# Shaping a minibinder against endodeoxyribonuclease RusA

Target sequence: MGFKTYKYRLPFKPDTVNSHWIITSRGKALSKEGKQFRKDVQNYIKLYKIYRFVGEIKVRIKLFFKDKRKRDVDNYLKGILDSFNGILWNDDSQIYCLQVTKELSKDNFFEIEIEGTE

Starting binder sequence: MSSEEFYRYILRRLERLAERSSNNKEVSERIRLAIEVYERFFKRNPKSYSDDQLKLTGRFILEFAEDAAKSQ

Computed backbone of the complex, before any changes:
């Protein structure tokens, strides 16, 4: 049992909270866009050897955008975490440190890096 | 290049990589998985994705397969 770091690159524009979720009379639910994003991410990640962490983890997210529009980076976290919950880790409560950055790129995509012990 | 033409181009590249890696079972299986993932992505809802999205996904999958082939 040792310390592990895994890095994944995904070719999808990150969802915002408002694009990933909708508010219904029964509470918060996945939107059509949110269901698509989660499904696309979960299908794509099968390319990698999936490493499911059971202990405490540090998560680093890099957001890549084609334009310089003003964006609050925290709006892009919950959709990504929702898509990997139960896949790369068991529960979001395992995350003791969460880091997010954004940068300009030729394409809209994101990277996620997870480190911890199994 | 149309999305369908691009899709076929990526598949041809992936198939050639798989053939060249046929002596390494682990690598060729990873490349065939890349083919399956891209086929599933493209064929599931072909008109629900933008051309840019299909091309970006294809480029990332090809890079994945090329990296796997280099690791042998």
């Amino acid at each position: 049992m040792g310390f592990k770091t895994y890095k994944y690159r995904l070719p999808f524009k990150p969802d915002t909270v408002n694009s990933h979720w909708i508010i219904t009379s029964r509470g918060k639910a996945l939107s059509k866009e949110g269901k698509q994003f989660r499904k696309d991410v979960q299908n794509y990640i099968k390319l990698y050897k999936i490493y499911r962490f059971v202990g405490e983890i540090k998560v680093r997210i890099k957001l890549f955008f084609k334009d310089k529009r003003k964006r609050d980076v925290d709006n892009y976290l919950k959709g990504i975490l929702d898509s990997f919950n139960g896949i790369l880790w068991n529960d979001d409560s395992q995350i003791y440190c969460l880091q997010v950055t954004k940068e300009l790129s030729k394409d809209n995509f994101f990277e996620i890096e997870i480190e911890g012990t199994e | 290049m149309s999305s369908e033409e691009f899709y076929r181009y990526i598949l041809r590249r992936l198939e050639r990589l798989a053939e060249r890696s046929s002596n390494n079972k682990e690598v060729s299986e990873r490349i065939r998985l890349a083919i399956e993932v891209y086929e599933r992505f493209f064929k599931r809802n072909p008109k629900s994705y933008s051309d840019d999205q299909l091309k970006l996904t294809g480029r990332f999958i090809l890079e994945f397969a090329e990296d796997a082939a280099k690791s042998q």

The target is endodeoxyribonuclease RusA, and the binder is a helical miniprotein of 72 residues. One side of the target site is a helix bearing Q36, K39, D40, N43, Y44, K46 and L47, followed by Y48 and K49 in a loop. The other side consists of strand and loop residues, R9 to F12 and K106 to F109. The binder meets them with its helices 2 and 3 and the loop between.

All structures and binding effects here are computed, not measured. Each mutant is made from the best design so far, called the template, and is compared with it.

## The binding face of helices 2 and 3

Q: Binder T57, in helix 3, rests against target P11 and Y44. What does T57I do?

A: Computed binding goes up, and this mutant becomes the template. I57 touches target P11 and F12, while binder F41 gains contact with target N43 and Y44. Some contacts elsewhere disappear, including a salt bridge from binder D52 to target K66. Isoleucine keeps threonine's branching near the backbone but has no hydroxyl, which probably suits this nonpolar patch.

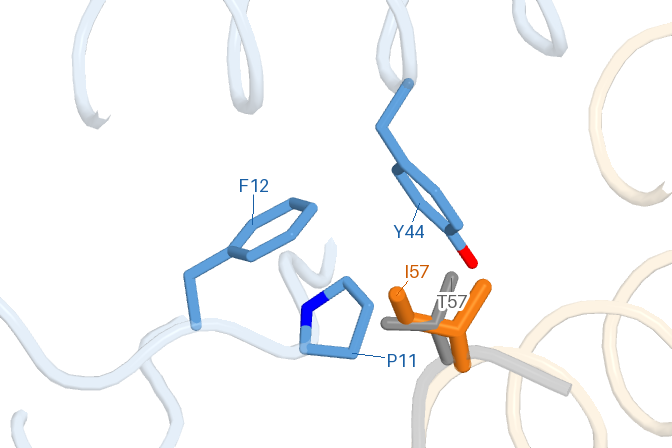
T57I beside target P11, F12 and Y44, with the old side chain gray, the new one orange and target residues blue. Throughout, dashed lines are the polar contacts of just the one model drawn; only those that persist from model to model count as bonds in the text.

Q: In helix 2, binder L33 leans on target L47. How does L33A fare?

A: Computed binding is about unchanged, so the template stays. Alanine makes no lasting contact with the target, suggesting that the leucine contributes little.

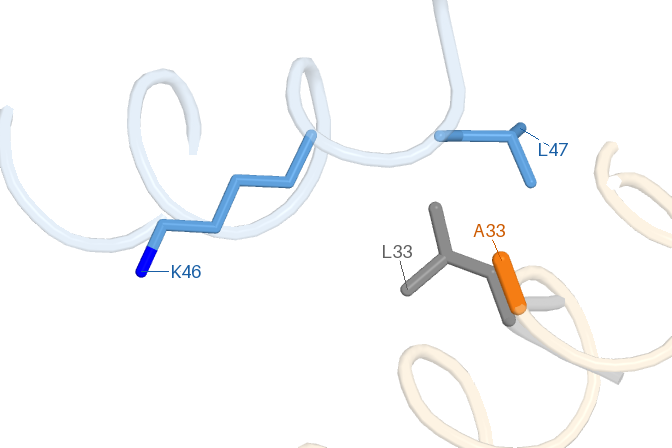
L33A near target K46 and L47.

Q: Binder R40 lies near the like-charged target K46, binder F41 touches target F12, D40, N43 and Y44, and binder I61 meets target Y44. What follows from R40D/F41W/I61V?

A: The combination is predicted to destabilize the complex. The new aspartate hydrogen bonds to target N43, but W41 and V61 only graze the target. Tryptophan may be too bulky for this spot, though the mutant cannot separate the three effects.

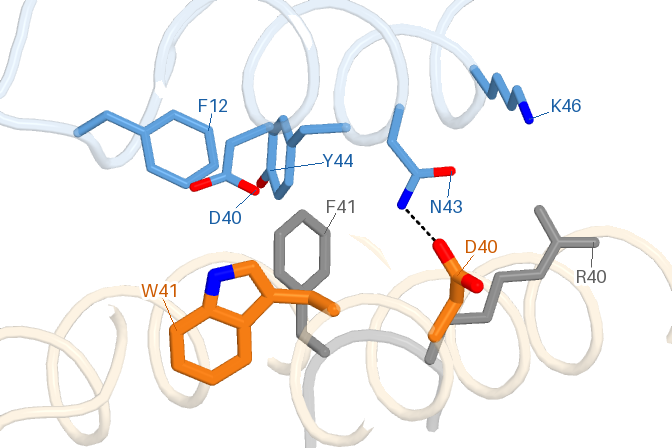
F41W and R40D with target F12, D40, N43, Y44 and K46.

Q: Binder V37 contacts target L47, binder F60 covers target R9, L10, P11 and F109, and binder F64 lies against target L47 and Y48. What happens with V37A/F60V/F64P?

A: Computed binding goes down sharply, and no reliable bound arrangement emerges. Proline may disrupt helix 3 while the smaller side chains remove nonpolar surface, but no single mutation can be blamed.

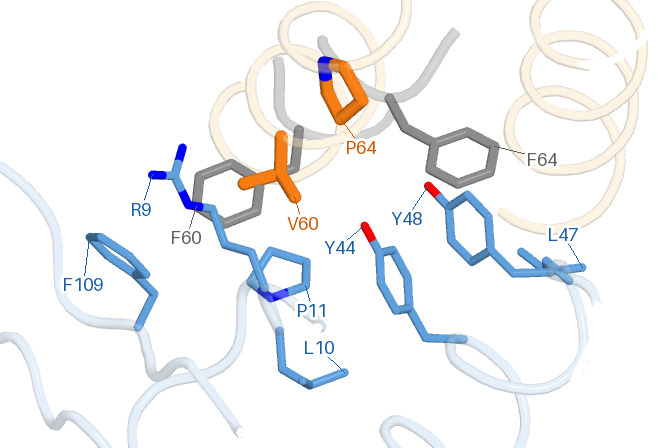
F60V and F64P with target R9 to P11, Y44, L47, Y48 and F109.

Q: The ring of binder F41 sits among target F12, D40, N43 and Y44. What is the effect of F41M alone?

A: Computed binding goes down. Methionine still reaches target F12 and Y44 but loses D40 and N43, even as binder V37 picks up target N43 and Y44. A flat, rigid phenyl ring seems to fill this space better than a flexible chain.

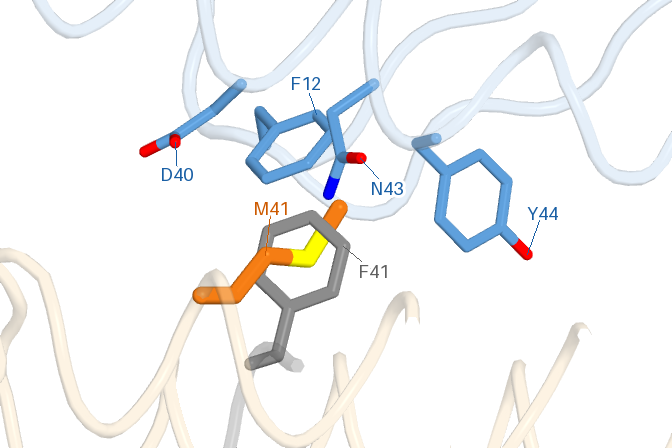
F41M among target F12, D40, N43 and Y44.

## Helix 3 and its neighbors across the site

Q: Binder L56 touches target P11 and D107. Does shifting its branch point with L56I matter?

A: Computed binding holds about level, and the template keeps leucine. I56 retains target D107 but loses P11, so that contact appears dispensable at this position.

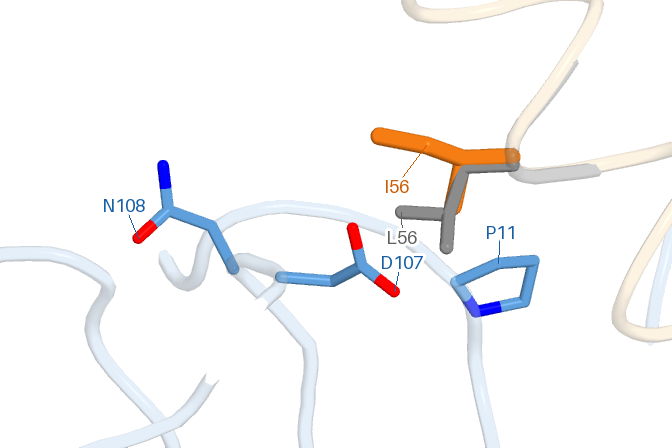
L56I beside target P11, D107 and N108.

Q: Binder R44 is near the like-charged target K39, binder L56 meets target P11 and D107, and binder F64 meets target L47 and Y48. How does R44D/L56F/F64I compare?

A: It is predicted to destabilize the complex greatly. Binder D44 finds no steady partner, F56 adds target F109, and I64 adds target Y44. Meanwhile, binder R59 loses its salt bridge to target D107, and binder F41 loses target N43. Those losses may matter, but the contacts do not readily explain so large a drop.

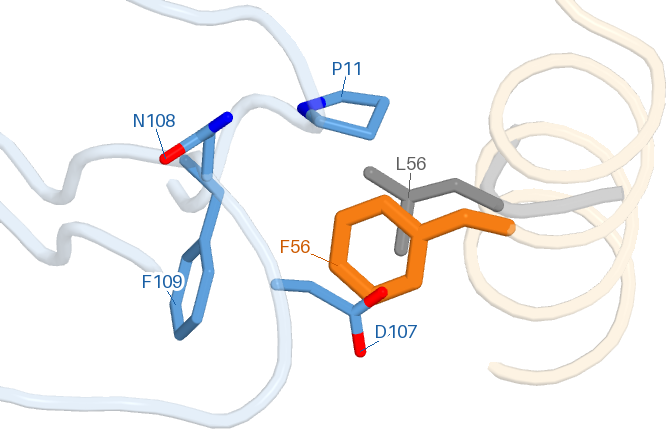
L56F with target P11, D107, N108 and F109.

Q: Binder I61 rests on target Y44. What comes of I61V by itself?

A: There is no real change in computed binding, and the template stands. Valine still reaches target Y44. This suggests that the drop with R40D/F41W/I61V arises from the other mutations or from the combination.

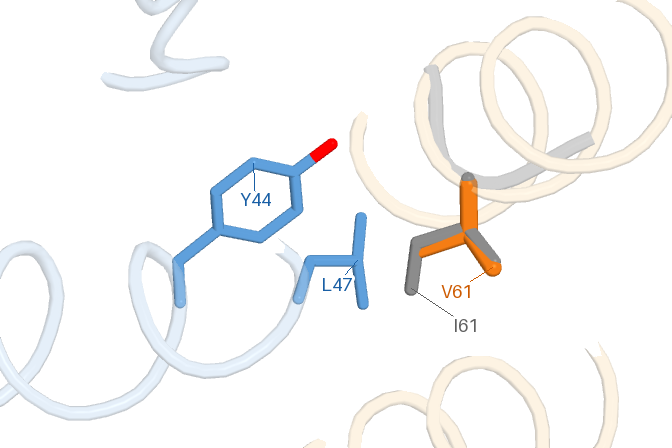
I61V near target Y44 and L47.

Q: Along helix 3, binder L56 touches target P11 and D107, F60 touches target R9 to P11 and F109, and I61 touches target Y44. What does L56H/F60P/I61L do?

A: Computed binding goes far down, and the binder cannot be placed with confidence. Proline lacks the backbone hydrogen that a helix needs for its hydrogen bonds, making F60P a plausible cause, although it is not tested alone.

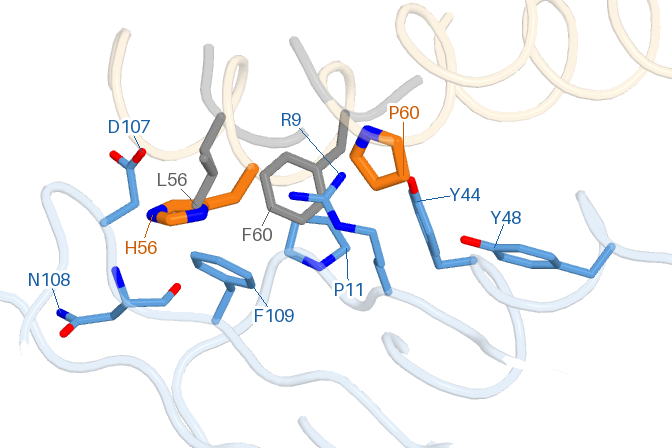
L56H and F60P laid onto the template's pose, near target R9, P11, Y44, D107 and F109.

Q: Binder R44, in helix 2, puts a positive charge near target K39. What happens when R44L removes it?

A: Computed binding stays much the same, so arginine remains. Leucine has no persistent target contact. Any repulsion between the two flexible, charged side chains is probably weak.

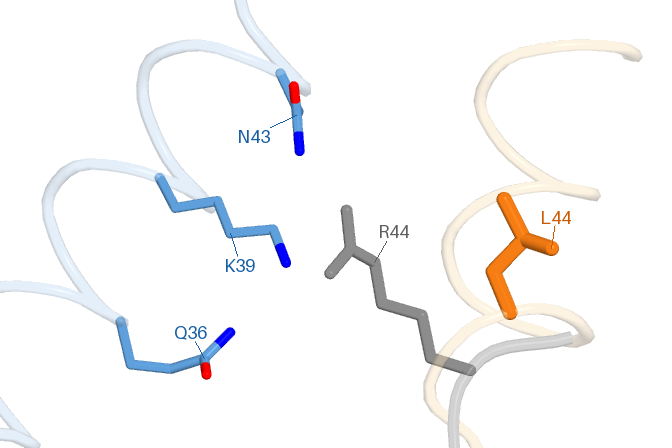
R44L near target Q36, K39 and N43.

Q: Binder I57 lies against target P11 and F12. How does the isomer swap I57L turn out?

A: The swap is predicted to destabilize the complex. Leucine leaves target P11 and F12 and touches Y44 instead. Since isoleucine outperforms both threonine and leucine, this position seems to need a particular shape as well as nonpolar character.

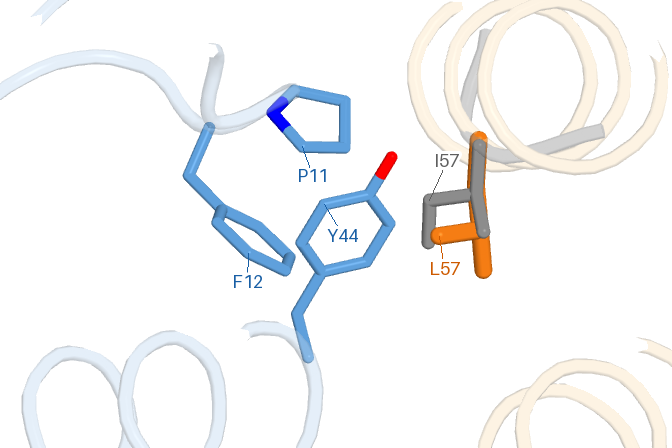
I57L with target P11, F12 and Y44.

Q: Binder L33 contacts target L47, binder L56 contacts target P11 and D107, and binder R59 forms a salt bridge with that same D107. What about L33V/L56P/R59P?

A: Computed binding goes down steeply. V33 and P56 merely brush the target, the salt bridge vanishes, and binder Q53 loses its hydrogen bond to the backbone of target P11. Two prolines about a turn apart probably distort helix 3.

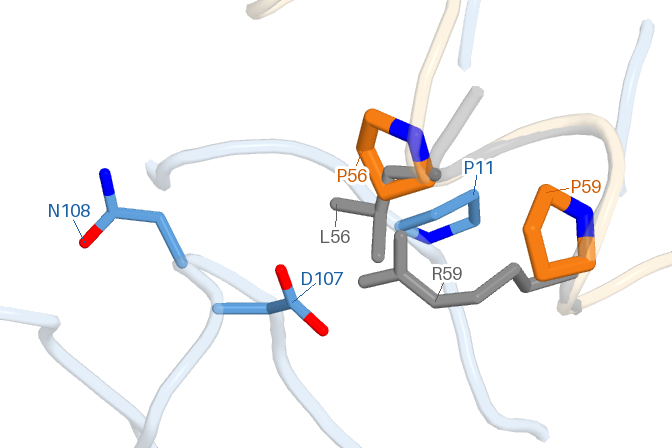
L56P and R59P beside target P11, D107 and N108.

## Around target L47 and the strands

Q: Binder I61 meets target Y44. What does the longer side chain of I61M bring?

A: Computed binding goes down, although methionine keeps target Y44 and adds L47. The contacts do not explain this. Because valine is tolerated, the position may prefer a compact, branched side chain to a flexible one.

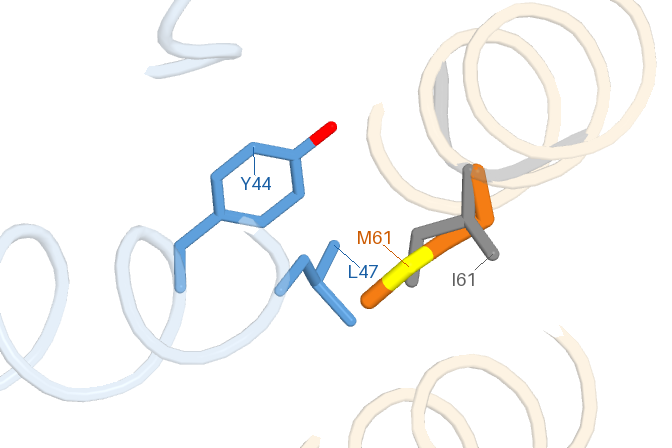
I61M with target Y44 and L47.

Q: Binder A34, in helix 2, only skims target L47. What is the result of A34S?

A: The mutation is predicted to be roughly neutral and is not kept. Serine skims target L47 just as lightly, probably too lightly for its hydroxyl to matter.

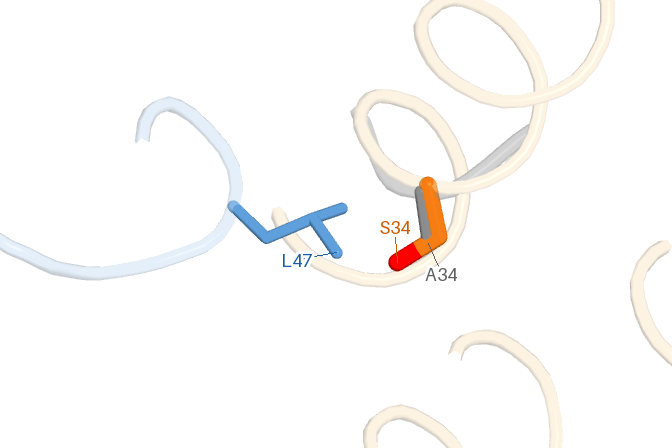
A34S near target L47.

Q: Binder L33 touches target L47, L56 touches target P11 and D107, and F60 spans target R9 to P11 and F109. Where does L33Y/L56K/F60I lead?

A: A large destabilization is predicted, with no dependable placement of the binder. No proline is introduced, and there are no contacts to reveal a cause. Positions 33 and 56 each accept a single mutation in earlier mutants, but that tolerance need not extend to other side chains or to combinations.

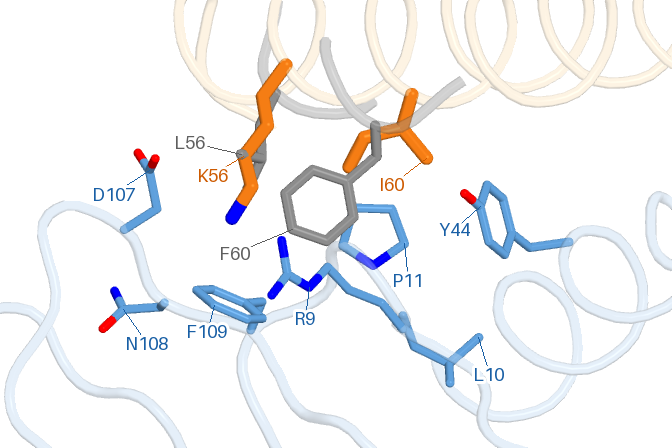
F60I and L56K with target R9 to P11, Y44 and D107 to F109.

Q: Binder F64 lies against target L47 and Y48. What does adding a hydroxyl through F64Y do?

A: Computed binding is essentially unchanged, and the template keeps phenylalanine. Tyrosine still touches target L47 and hydrogen bonds to its backbone, but loses Y48. The gain and loss may cancel.

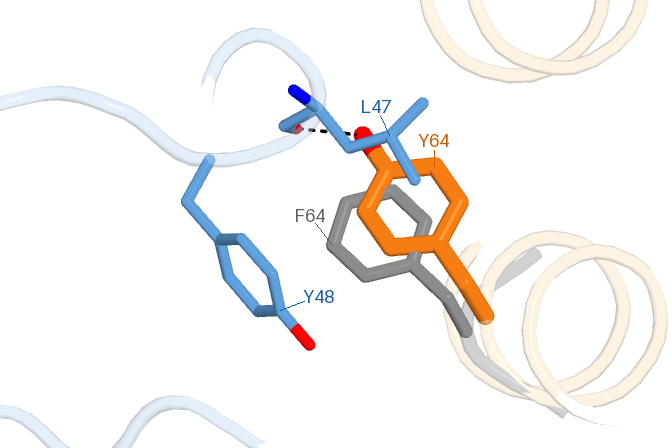
F64Y beside target L47 and Y48.

Q: Binder F60 spreads over target R9, L10, P11 and F109. How does the complex respond to F60K?

A: Computed binding hardly moves, so the template is retained. Lysine keeps target P11 and brings its charge near target R9. Binder V37 and R40 gain contact with target N43, while binder F41 loses target N43 and Y44. This readjustment may offset the missing ring.

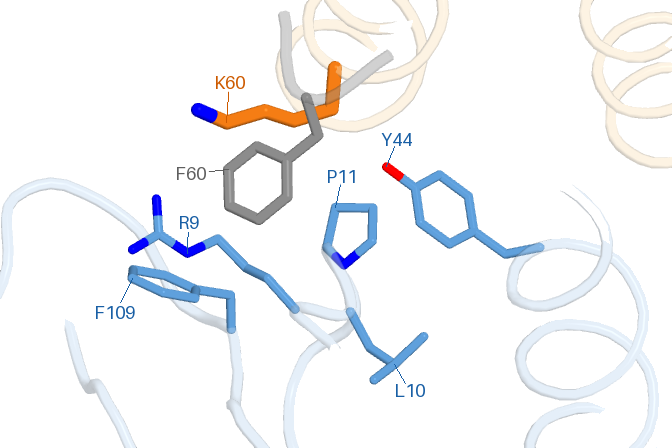
F60K with target R9, L10, P11, Y44 and F109.

Q: And what if F60A cuts that same binder ring, which covers target R9 to P11 and F109, back to a methyl group?

A: Again computed binding is about level, and F60 stays. Alanine touches target P11 and Y44, and helix 2 shifts its contacts much as with lysine. The ring thus looks replaceable despite its broad footprint, and its loss alone is unlikely to explain the steep drops in the triple mutants that alter it.

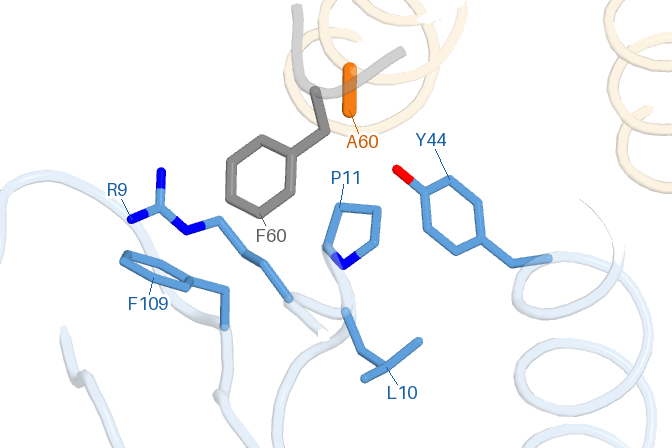
F60A with target R9, L10, P11, Y44 and F109.

## Helix 2 and the connecting loop

Q: Binder R40 lies near target K46. In the binder's loop, N45 has no steady partner, and Y49 hydrogen bonds to target Q36 and D40 while resting on the latter. What does R40F/N45E/Y49H do?

A: It is predicted to stabilize the complex and becomes the template. F40 settles against target N43, and E45 forms a salt bridge with target K39. H49 keeps its hydrogen bond and packing with target D40 but loses Q36. Removing one positive charge and adding a negative one plausibly suits this lysine-bearing target helix, though no mutation can be credited individually.

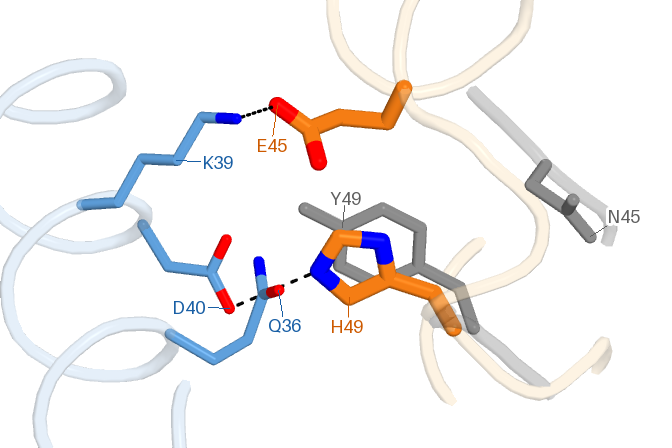
Y49H and N45E with target Q36, K39 and D40.

## The interface as a whole

The best design is R40F/N45E/Y49H/T57I. Its computed binding is far above that of the start, and its interface is predicted with confidence.

Final binder sequence: MSSEEFYRYILRRLERLAERSSNNKEVSERIRLAIEVYEFFFKREPKSHSDDQLKLIGRFILEFAEDAAKSQ

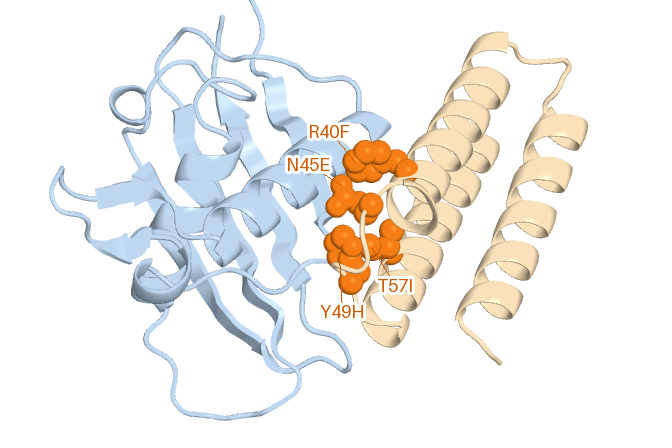
The final complex, with the target pale blue, the binder pale orange and side chains that differ from the start as orange spheres.

The predictions favor a closely fitted nonpolar center. That means isoleucine at binder position 57 against target P11 and F12, phenylalanine at 41 between target F12 and the target helix, and isoleucine or valine at 61 against target Y44. Even conservative replacements here, namely I57L, F41M and I61M, lower computed binding.

Around that center, they favor binder F40, E45 and H49 as a set, offering a ring to target N43, a negative charge to target K39 and a hydrogen bond to target D40. The final model also retains a hydrogen bond from binder Q53 to the backbone of target P11, and salt bridges from binder R59 and E63 to target D107 and R9, respectively, though none is tested alone. Binder positions 33, 34, 44, 56, 60 and 64 tolerate the single mutations tried, without predicted gain.

The predictions argue against proline in helix 3, since every mutant carrying one fares far worse, and they warrant caution in changing several contact residues along that helix at once. Extra contacts are no guarantee of better computed binding: this target appears to care more about side chain shape at binder positions 41, 57 and 61.